Designing a minibinder against an SRCR domain-containing protein

Target, a metazoan SRCR domain-containing protein: MLELLGSTPPACYDGSIRLVGGTNSMEGRVEVCSSGAWGTVCDDSWDSTDAGVVCRQLGYGSGTAFGSAYFGQGNGSIVLDDVQCVGSESYLTNCTHTTNHNCGHSEDAGVRCALCTTGSIRLVGGSHDWEGRVE

Starting binder: QLSDIELRLLMKRAARAVELYGDDVTVEMNGKTYTVEDIIELAESRPSMRENLLFFRRDIAKRREKRRQRQQ

Modelled complex:
């Protein structure tokens, strides 16, 4: 028997996130894998705390929220609406949300992420000529 | 009393309720009910909530417009 022939990976793994339609890989429309397919997120009450969860899940730092399909309209299902992240979640899908939405793709949510700048963050009271608290 | 996180989440619940049911909604958290104006007053008293309050006002306005468009 050949090795595991016939095993077809899903198009994506549930809970995975990607950013589409940005000018670089750190920004774009948020797409979330649900039931093996990419879907979008409605921008209803979509804020910077929610964007931060997305960006950190992707290995970046903080995030800025965008709405009204700023990064373009997606296809497929709108899989999350009224996302209520508290800010500590590791995955966007762990945030409270609803799937019963009244949205169209003209309301697809996006983010712009900042790098996770651990090496660039300066502590207050350091030894440099100028120092400030990173916001 | 509500934490800043709880107040922010209450704002989201209120905005959704406004879209679904109109401006005369109340929303509940921790066994207590709040109007939109109650939420605004709570946020106005907290410097840490300034940006959230600005966002909330915009969110409510957007929800009212979506409600009007659906009723047309």
């Amino acid at each position: 028997m050949l090795e595991l022939l016939g095993s077809t990976p899903p198009a994506c793994y549930d809970g995975s996130i990607r950013l589409v339609g940005g000018t670089n890989s750190m920004e774009g429309r948020v797409e979330v894998c649900s039931s093996g397919a990419w879907g979008t997120v409605c921008d209803d009450s979509w804020d910077s705390t929610d964007a931060g969860v997305v960006c950190r899940q992707l290995g970046y730092g903080s995030g800025t929220a965008f709405g009204s399909a700023y990064f373009g309209q997606g296809n497929g299902s709108i899989v999350l609406d009224d996302v209520q992240c508290v800010g500590s979640e590791s995955y966007l899908t762990n945030c409270t949300h609803t799937t019963n939405h009244n949205c169209g793709h003209s309301e697809d949510a996006g983010v712009r992420c900042a790098l996770c700048t651990t090496g660039s963050i300066r502590l207050v009271g350091g030894s440099h000529d100028w120092e400030g608290r990173v916001e | 009393q509500l934490s800043d996180i709880e107040l922010r989440l209450l704002m989201k619940r209120a905005a959704r309720a406004v879209e679904l049911y109109g401006d005369d909604v109340t929303v509940e958290m921790n066994g207590k009910t709040y109007t939109v104006e109650d939420i605004i007053e709570l946020a106005e008293s907290r410097p840490s909530m300034r940006e959230n309050l600005l966002f909330f006002r915009r969110d409510i306005a957007k929800r009212r417009e979506k409600r009007r468009q659906r009723q047309q």

All structures and shifts in binding described here are computed predictions, not measurements.

1. If we introduce R13Q, V25A, R46M and D59Q, should we expect the binder to improve? Prediction: yes, and this mutant becomes the best design so far. In helix 1, R13 only grazes the target's Q84, whereas Q13 hydrogen-bonds to it. In helix 3, Q59 keeps the aspartate's contacts with the target's S45 and adds a hydrogen bond to its backbone. It also removes a negative charge near the target's acidic D43 and D44. Loop positions 25 and 46 make no lasting contact. The new hydrogen bonds may explain the gain, but no single change can be credited.

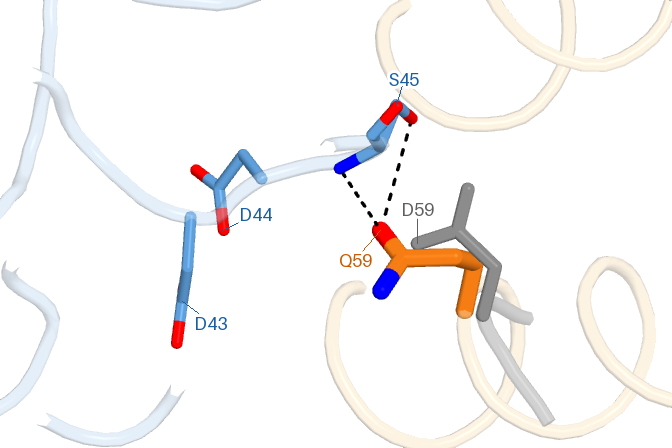
D59Q beside the target's D43, D44 and S45, with the old side chain gray, the new one orange and target residues blue. Only one of the repeated predictions is pictured each time, with dashes for its possible hydrogen bonds; some don't hold up in repeat predictions, and the text doesn't count them.

2. Is binding gained or reduced with Y21E? Prediction: gained, so the change is carried forward. Neither tyrosine nor glutamate at this helix 1 position stays in touch with the target, and the contacts do not explain the improvement.

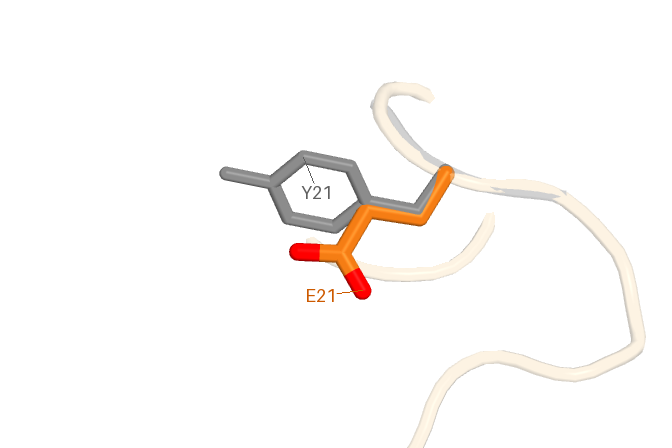
Y21E, with the old binder laid onto the new pose and no target residue near enough to draw.

3. Judge the mutant with D4H, K12F and Q59L: does binding drop? Prediction: yes, steeply, and the changes are discarded. No reliable bound arrangement emerges. D4 has no contact to lose, but K12 in helix 1 forms salt bridges with the target's D47 and D50, hydrogen-bonds to the backbone of S45 and V83, and lies against S45 and Q84. Phenylalanine cannot supply those polar bonds, nor can leucine replace Q59's hydrogen bonds to S45. Either loss could be responsible.

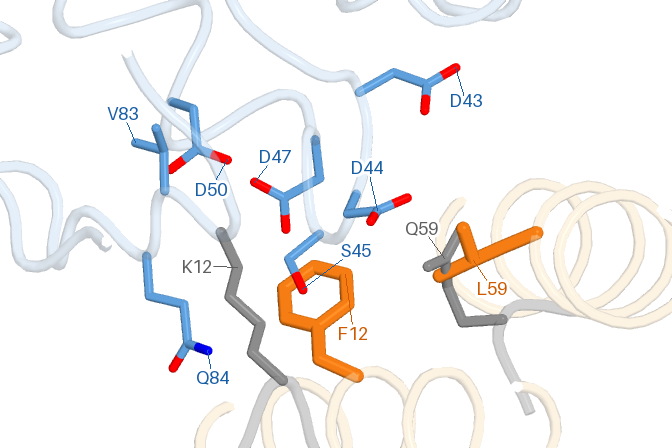
K12F and Q59L among the target's D43, D44, S45, D47, D50, V83 and Q84.

4. Would a mutant with A14S, E41R and L54A outcompete the best design so far? Prediction: plausibly not; they look evenly matched, and the changes are not kept. These positions, in helices 1, 2 and 3 respectively, have no sustained target contact before or after, which may be why even a charge reversal passes unnoticed.

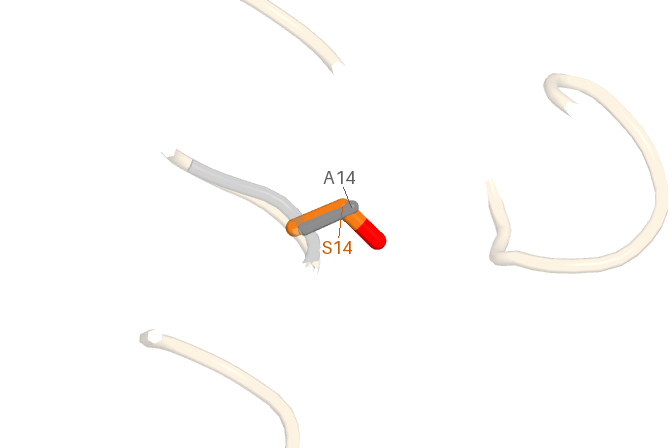
A14S, with no target residue within drawing range.

5. What does R16M do to the strength of the complex? Prediction: weakens it, so arginine stays. From helix 1, R16 rests against the target's D82 and T98 and forms a salt bridge with D82. Methionine still touches D82 but loses the bridge and the T98 contact. A long, uncharged side chain appears to be only a partial substitute beside this aspartate.

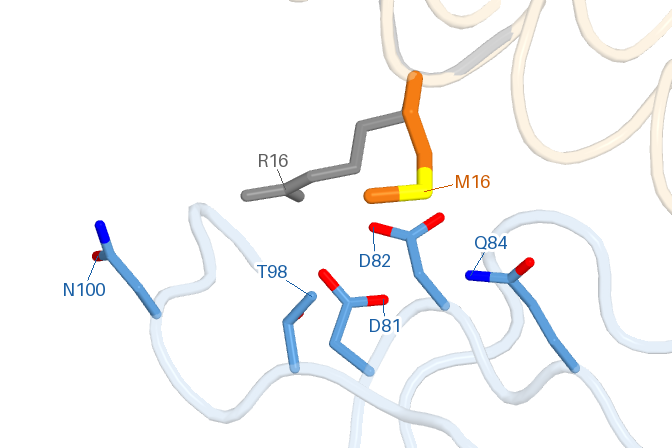
R16M near the target's D81, D82, Q84, T98 and N100.

6. Should we expect a better binder with I5T, E37G and M49R? Prediction: yes, and this mutant is now the best design so far. Near the start of helix 1, the smaller threonine sits against the target's V86 as isoleucine does, and the binder's L9 now reaches V86 too. Meanwhile the binder's R8 loses its contact with the target's T49 and its hydrogen bond to the C85 backbone. Binder positions 37 and 49, in helices 2 and 3, remain outside the interface. A better nonpolar fit around V86 may outweigh the losses, though none of the changes is tested alone.

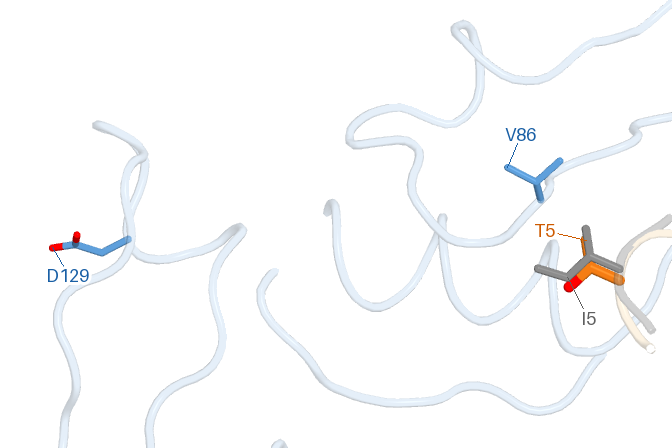
I5T with the target's V86 and D129.

7. Does L9K gain or reduce binding? Prediction: reduces it greatly, and leucine is retained. L9 in helix 1 lies across the target's Q84 and V86. Lysine leaves V86 and only brushes Q84, and the binder's Q13 loses its hydrogen bond to Q84 as well. Although much of the site is acidic, this patch seems to suit a nonpolar side chain better than a positive one.

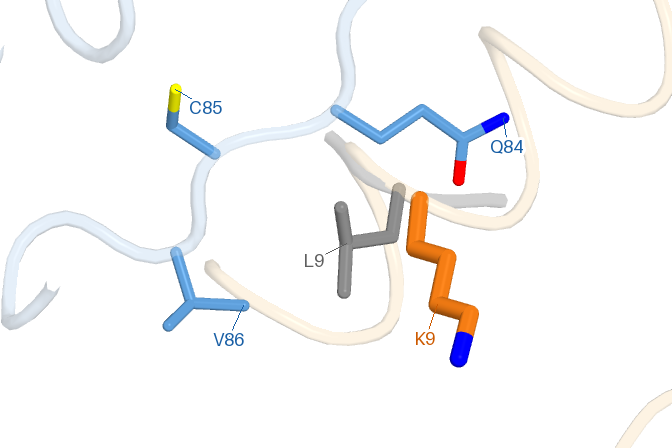
L9K beside the target's Q84, C85 and V86.

8. Judge the mutant with L9T, Q59R and R70P: does binding fall? Prediction: yes, sharply, and it is set aside. It cannot be placed on the target with confidence, so any explanation is tentative. Threonine may be too short to cover the target's Q84 and V86, and arginine may be too long to copy Q59's bonds to S45. R70 has only a glancing contact with the target's N102, but proline could disturb the end of helix 3.

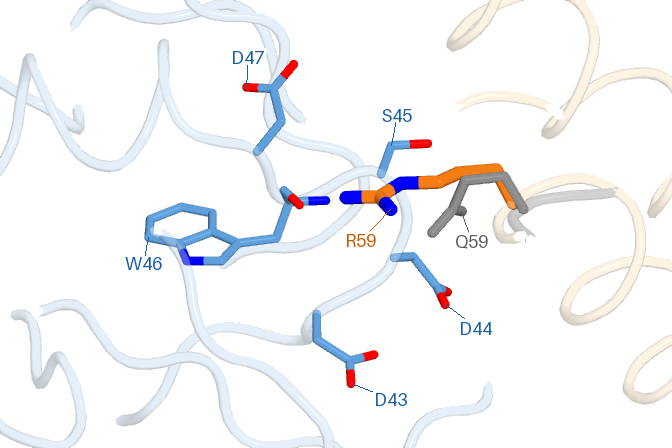
Q59R, with the mutant laid onto the earlier pose by the target's D43, D44, S45, W46 and D47.

9. Would a mutant with R16Y, Q59F and K62Y outcompete the best design so far? Prediction: no, it would plausibly lose by a wide margin, and it is dropped. Its position on the target is unresolved. In the best design so far, K62 in helix 3 forms salt bridges with the target's D43, D44 and E107, while R16 pairs with D82 and Q59 bonds to S45. Bulky, uncharged rings are probably a poor match for these acidic and polar loops, though their separate effects are unknown.

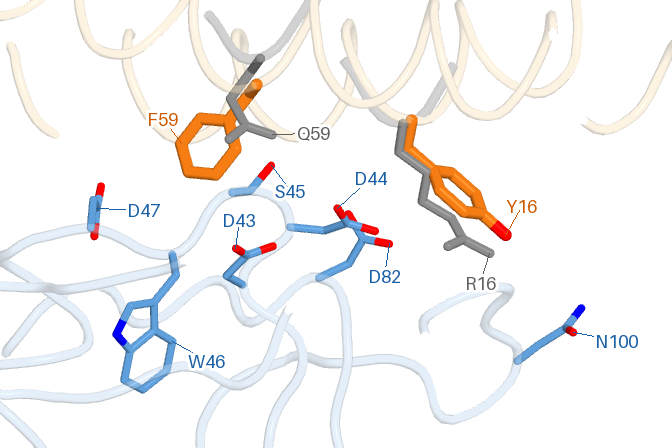
R16Y and Q59F, with the mutant laid onto the earlier pose near the target's D43 to D47, D82 and N100.

10. What do K12S, R16Y and E19S do to the strength of the complex? Prediction: weaken it greatly, so none is kept. The binder docks differently. S12 makes a backbone hydrogen bond with the target's S68, while Y16 settles against D43, W46, F66 and G67 and bonds to the W46 backbone. In helix 1, E19 sits near the target's like-charged D44 and hydrogen-bonds to N102, whereas S19 holds no contact. The new contacts apparently cannot make up for the lost salt bridges of K12 and R16.

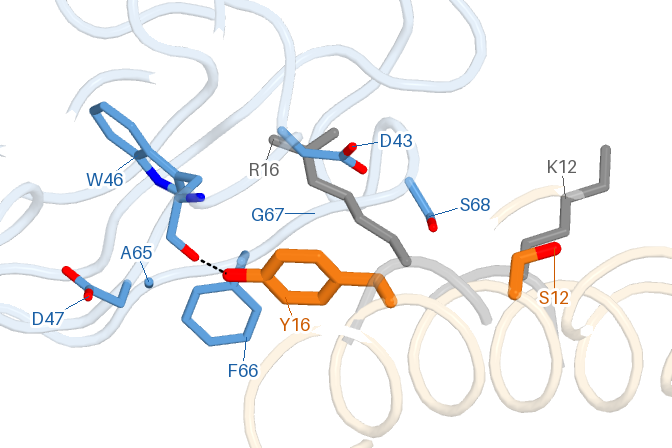
R16Y and K12S, with the old binder laid onto the new pose near the target's D43, W46, D47 and A65 to S68.

11. If we introduce L9R, Q13N, E19A and R70H, should the binder improve? Prediction: no, expect a large decline, and the changes are discarded. No trustworthy docking is found. Arginine, like lysine, brings charge to the position facing the target's V86, and the shorter asparagine may not reach Q84. Alanine removes E19's likely repulsion from the target's D44, but also its bond to N102. R70 has little contact to give up. L9R is a reasonable suspect, but it is not isolated.

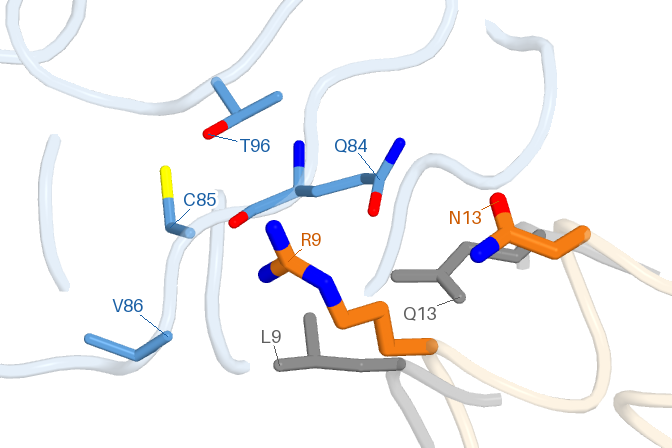
L9R and Q13N, with the mutant laid onto the earlier pose beside the target's Q84, C85, V86 and T96.

12. Is binding gained or reduced with Q13R, R49M, Q59N and R63K? Prediction: much reduced, and the best design so far stands. R13 loses the hydrogen bond to the target's Q84, and position 49 still makes no contact. N59 keeps a hydrogen bond to the target's S45 but loses the backbone bond and the close fit. In helix 3, K63 preserves arginine's salt bridges with the target's D44 and D82, but not its bond to S45.

Elsewhere, the binder's T5 and L9 leave V86, and its E19 approaches the like-charged D82, although R8 regains the target's T49 and C85. Keeping the salt bridges at position 63 seems insufficient when the finer fit slips.

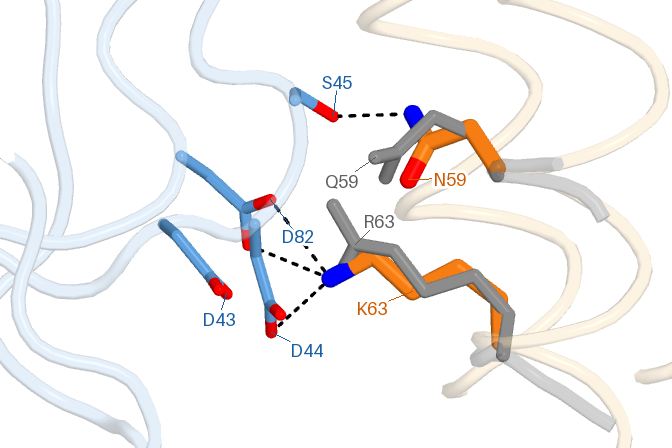
R63K and Q59N facing the target's D43, D44, S45 and D82.

13. Judge the K12M mutant: does binding drop? Prediction: yes, heavily, so lysine stays. No dependable complex is modelled. Methionine approaches lysine in length but lacks the amino tip that pairs with the target's D47 and D50 and bonds to the backbone of S45 and V83. This lone change suggests that filling the space is not enough.

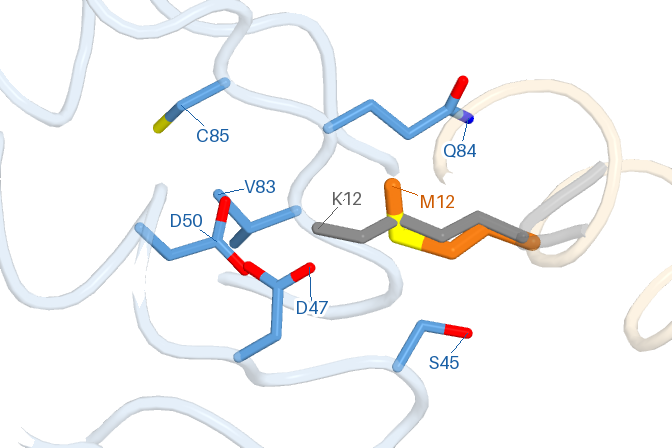
K12M, with the mutant laid onto the earlier pose among the target's S45, D47, D50, V83, Q84 and C85.

14. Would a mutant with R16Q, E19P, F55K and K62F outcompete the best design so far? Prediction: no, it would plausibly lose badly, and it is not kept. It finds no well-defined seat on the target. The changes remove the charges that R16 and K62 present to the target's acids, along with the helix 3 ring, F55, that leans on S45 and D47. Proline may also kink helix 1. Any of these could contribute.

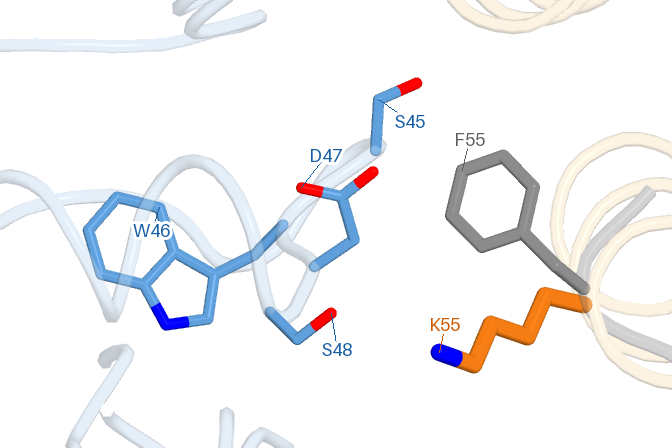
F55K, with the mutant laid onto the earlier pose by the target's S45, W46, D47 and S48.

15. What does K12R do to the strength of the complex? Prediction: weakens it severely, and lysine again stays. The positive charge is preserved, yet the binder's placement becomes uncertain. Arginine's broad, flat tip probably cannot fit where lysine's compact one meets the target's D47, D50 and nearby backbone. Taken with K12M, this suggests the site needs both charge and shape.

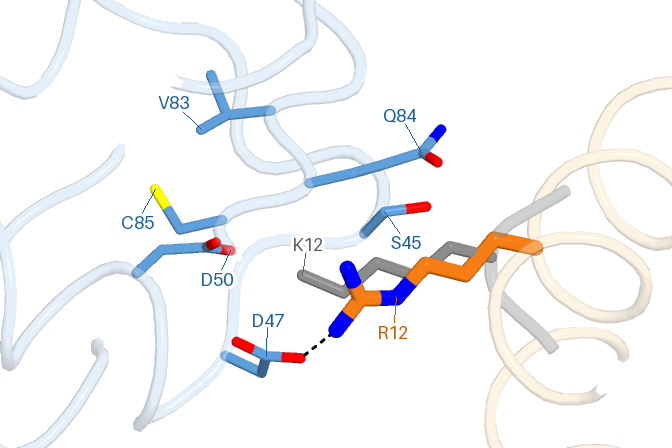
K12R among the target's S45, D47, D50, V83, Q84 and C85.

16. If we introduce L9M, Q13S, A15Y and F55L, should we expect improvement? Prediction: no, expect a large decline, and the changes are dropped. M9 still covers the target's Q84 and V86, and S13 still bonds to Q84. In helix 1, Y15 presses against the target's S45, which alanine hardly reaches, while L55 gives up phenylalanine's contacts with S45 and D47. The binder's Q59 loses part of its hold on S45 and T5 leaves V86, although R8 gains a hydrogen bond to the target's T49. Crowding by tyrosine or loss of the F55 ring may unsettle the fit around S45.

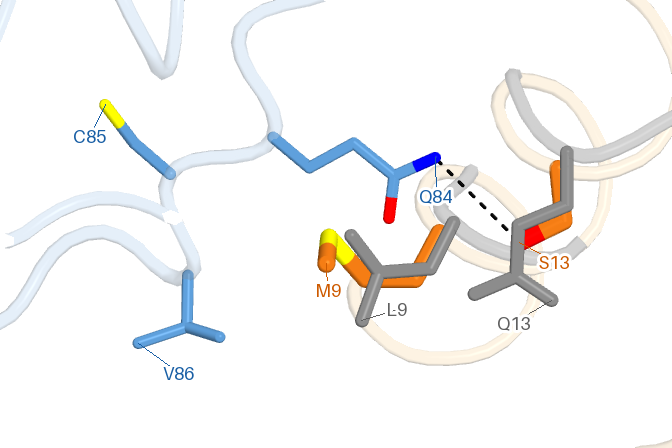
L9M and Q13S beside the target's Q84, C85 and V86.

The best design overall is mutant 6, which carries I5T, R13Q, Y21E, V25A, E37G, R46M, M49R and D59Q. It is predicted to bind far better than the starting binder, with a confidently modelled interface.

Final binder: QLSDTELRLLMKQAARAVELEGDDATVEMNGKTYTVGDIIELAESMPSRRENLLFFRRQIAKRREKRRQRQQ

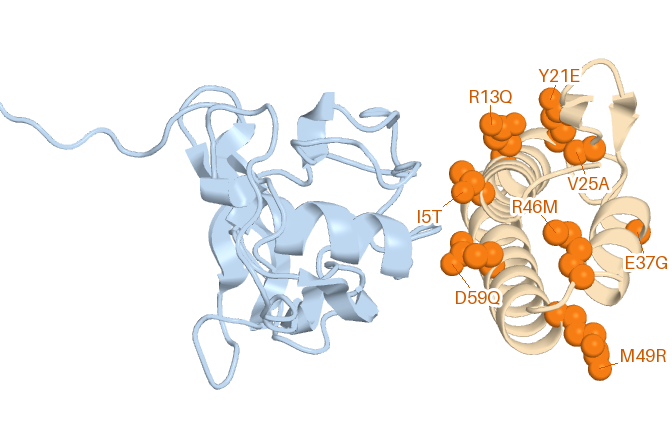
The final complex, with the target pale blue, the binder pale orange and side chains that differ from the start shown as orange spheres.

The predictions favor a binder that meets this target's acids with well-placed positive side chains. The clearest requirement is lysine at binder position 12, where neither methionine nor arginine substitutes. Arginine at 16 is favored opposite the target's D82. The binder's R8 also pairs with D47, and its K62, R63 and K66 engage the acidic group of D43, D44, D82 and E107, though these are not tested singly.

Beside the charges, the predictions favor nonpolar leucine at binder position 9 over the target's Q84 and V86, with threonine at 5 also touching V86. The best design uses glutamines at 13 and 59 to hydrogen-bond to the target's Q84 and S45, and phenylalanine at 55 against S45 and D47, although the evidence for these comes from combined changes. The predictions argue against replacing K12, putting positive charge at position 9, trading salt bridges for uncharged side chains, or adding bulk around the target's S45.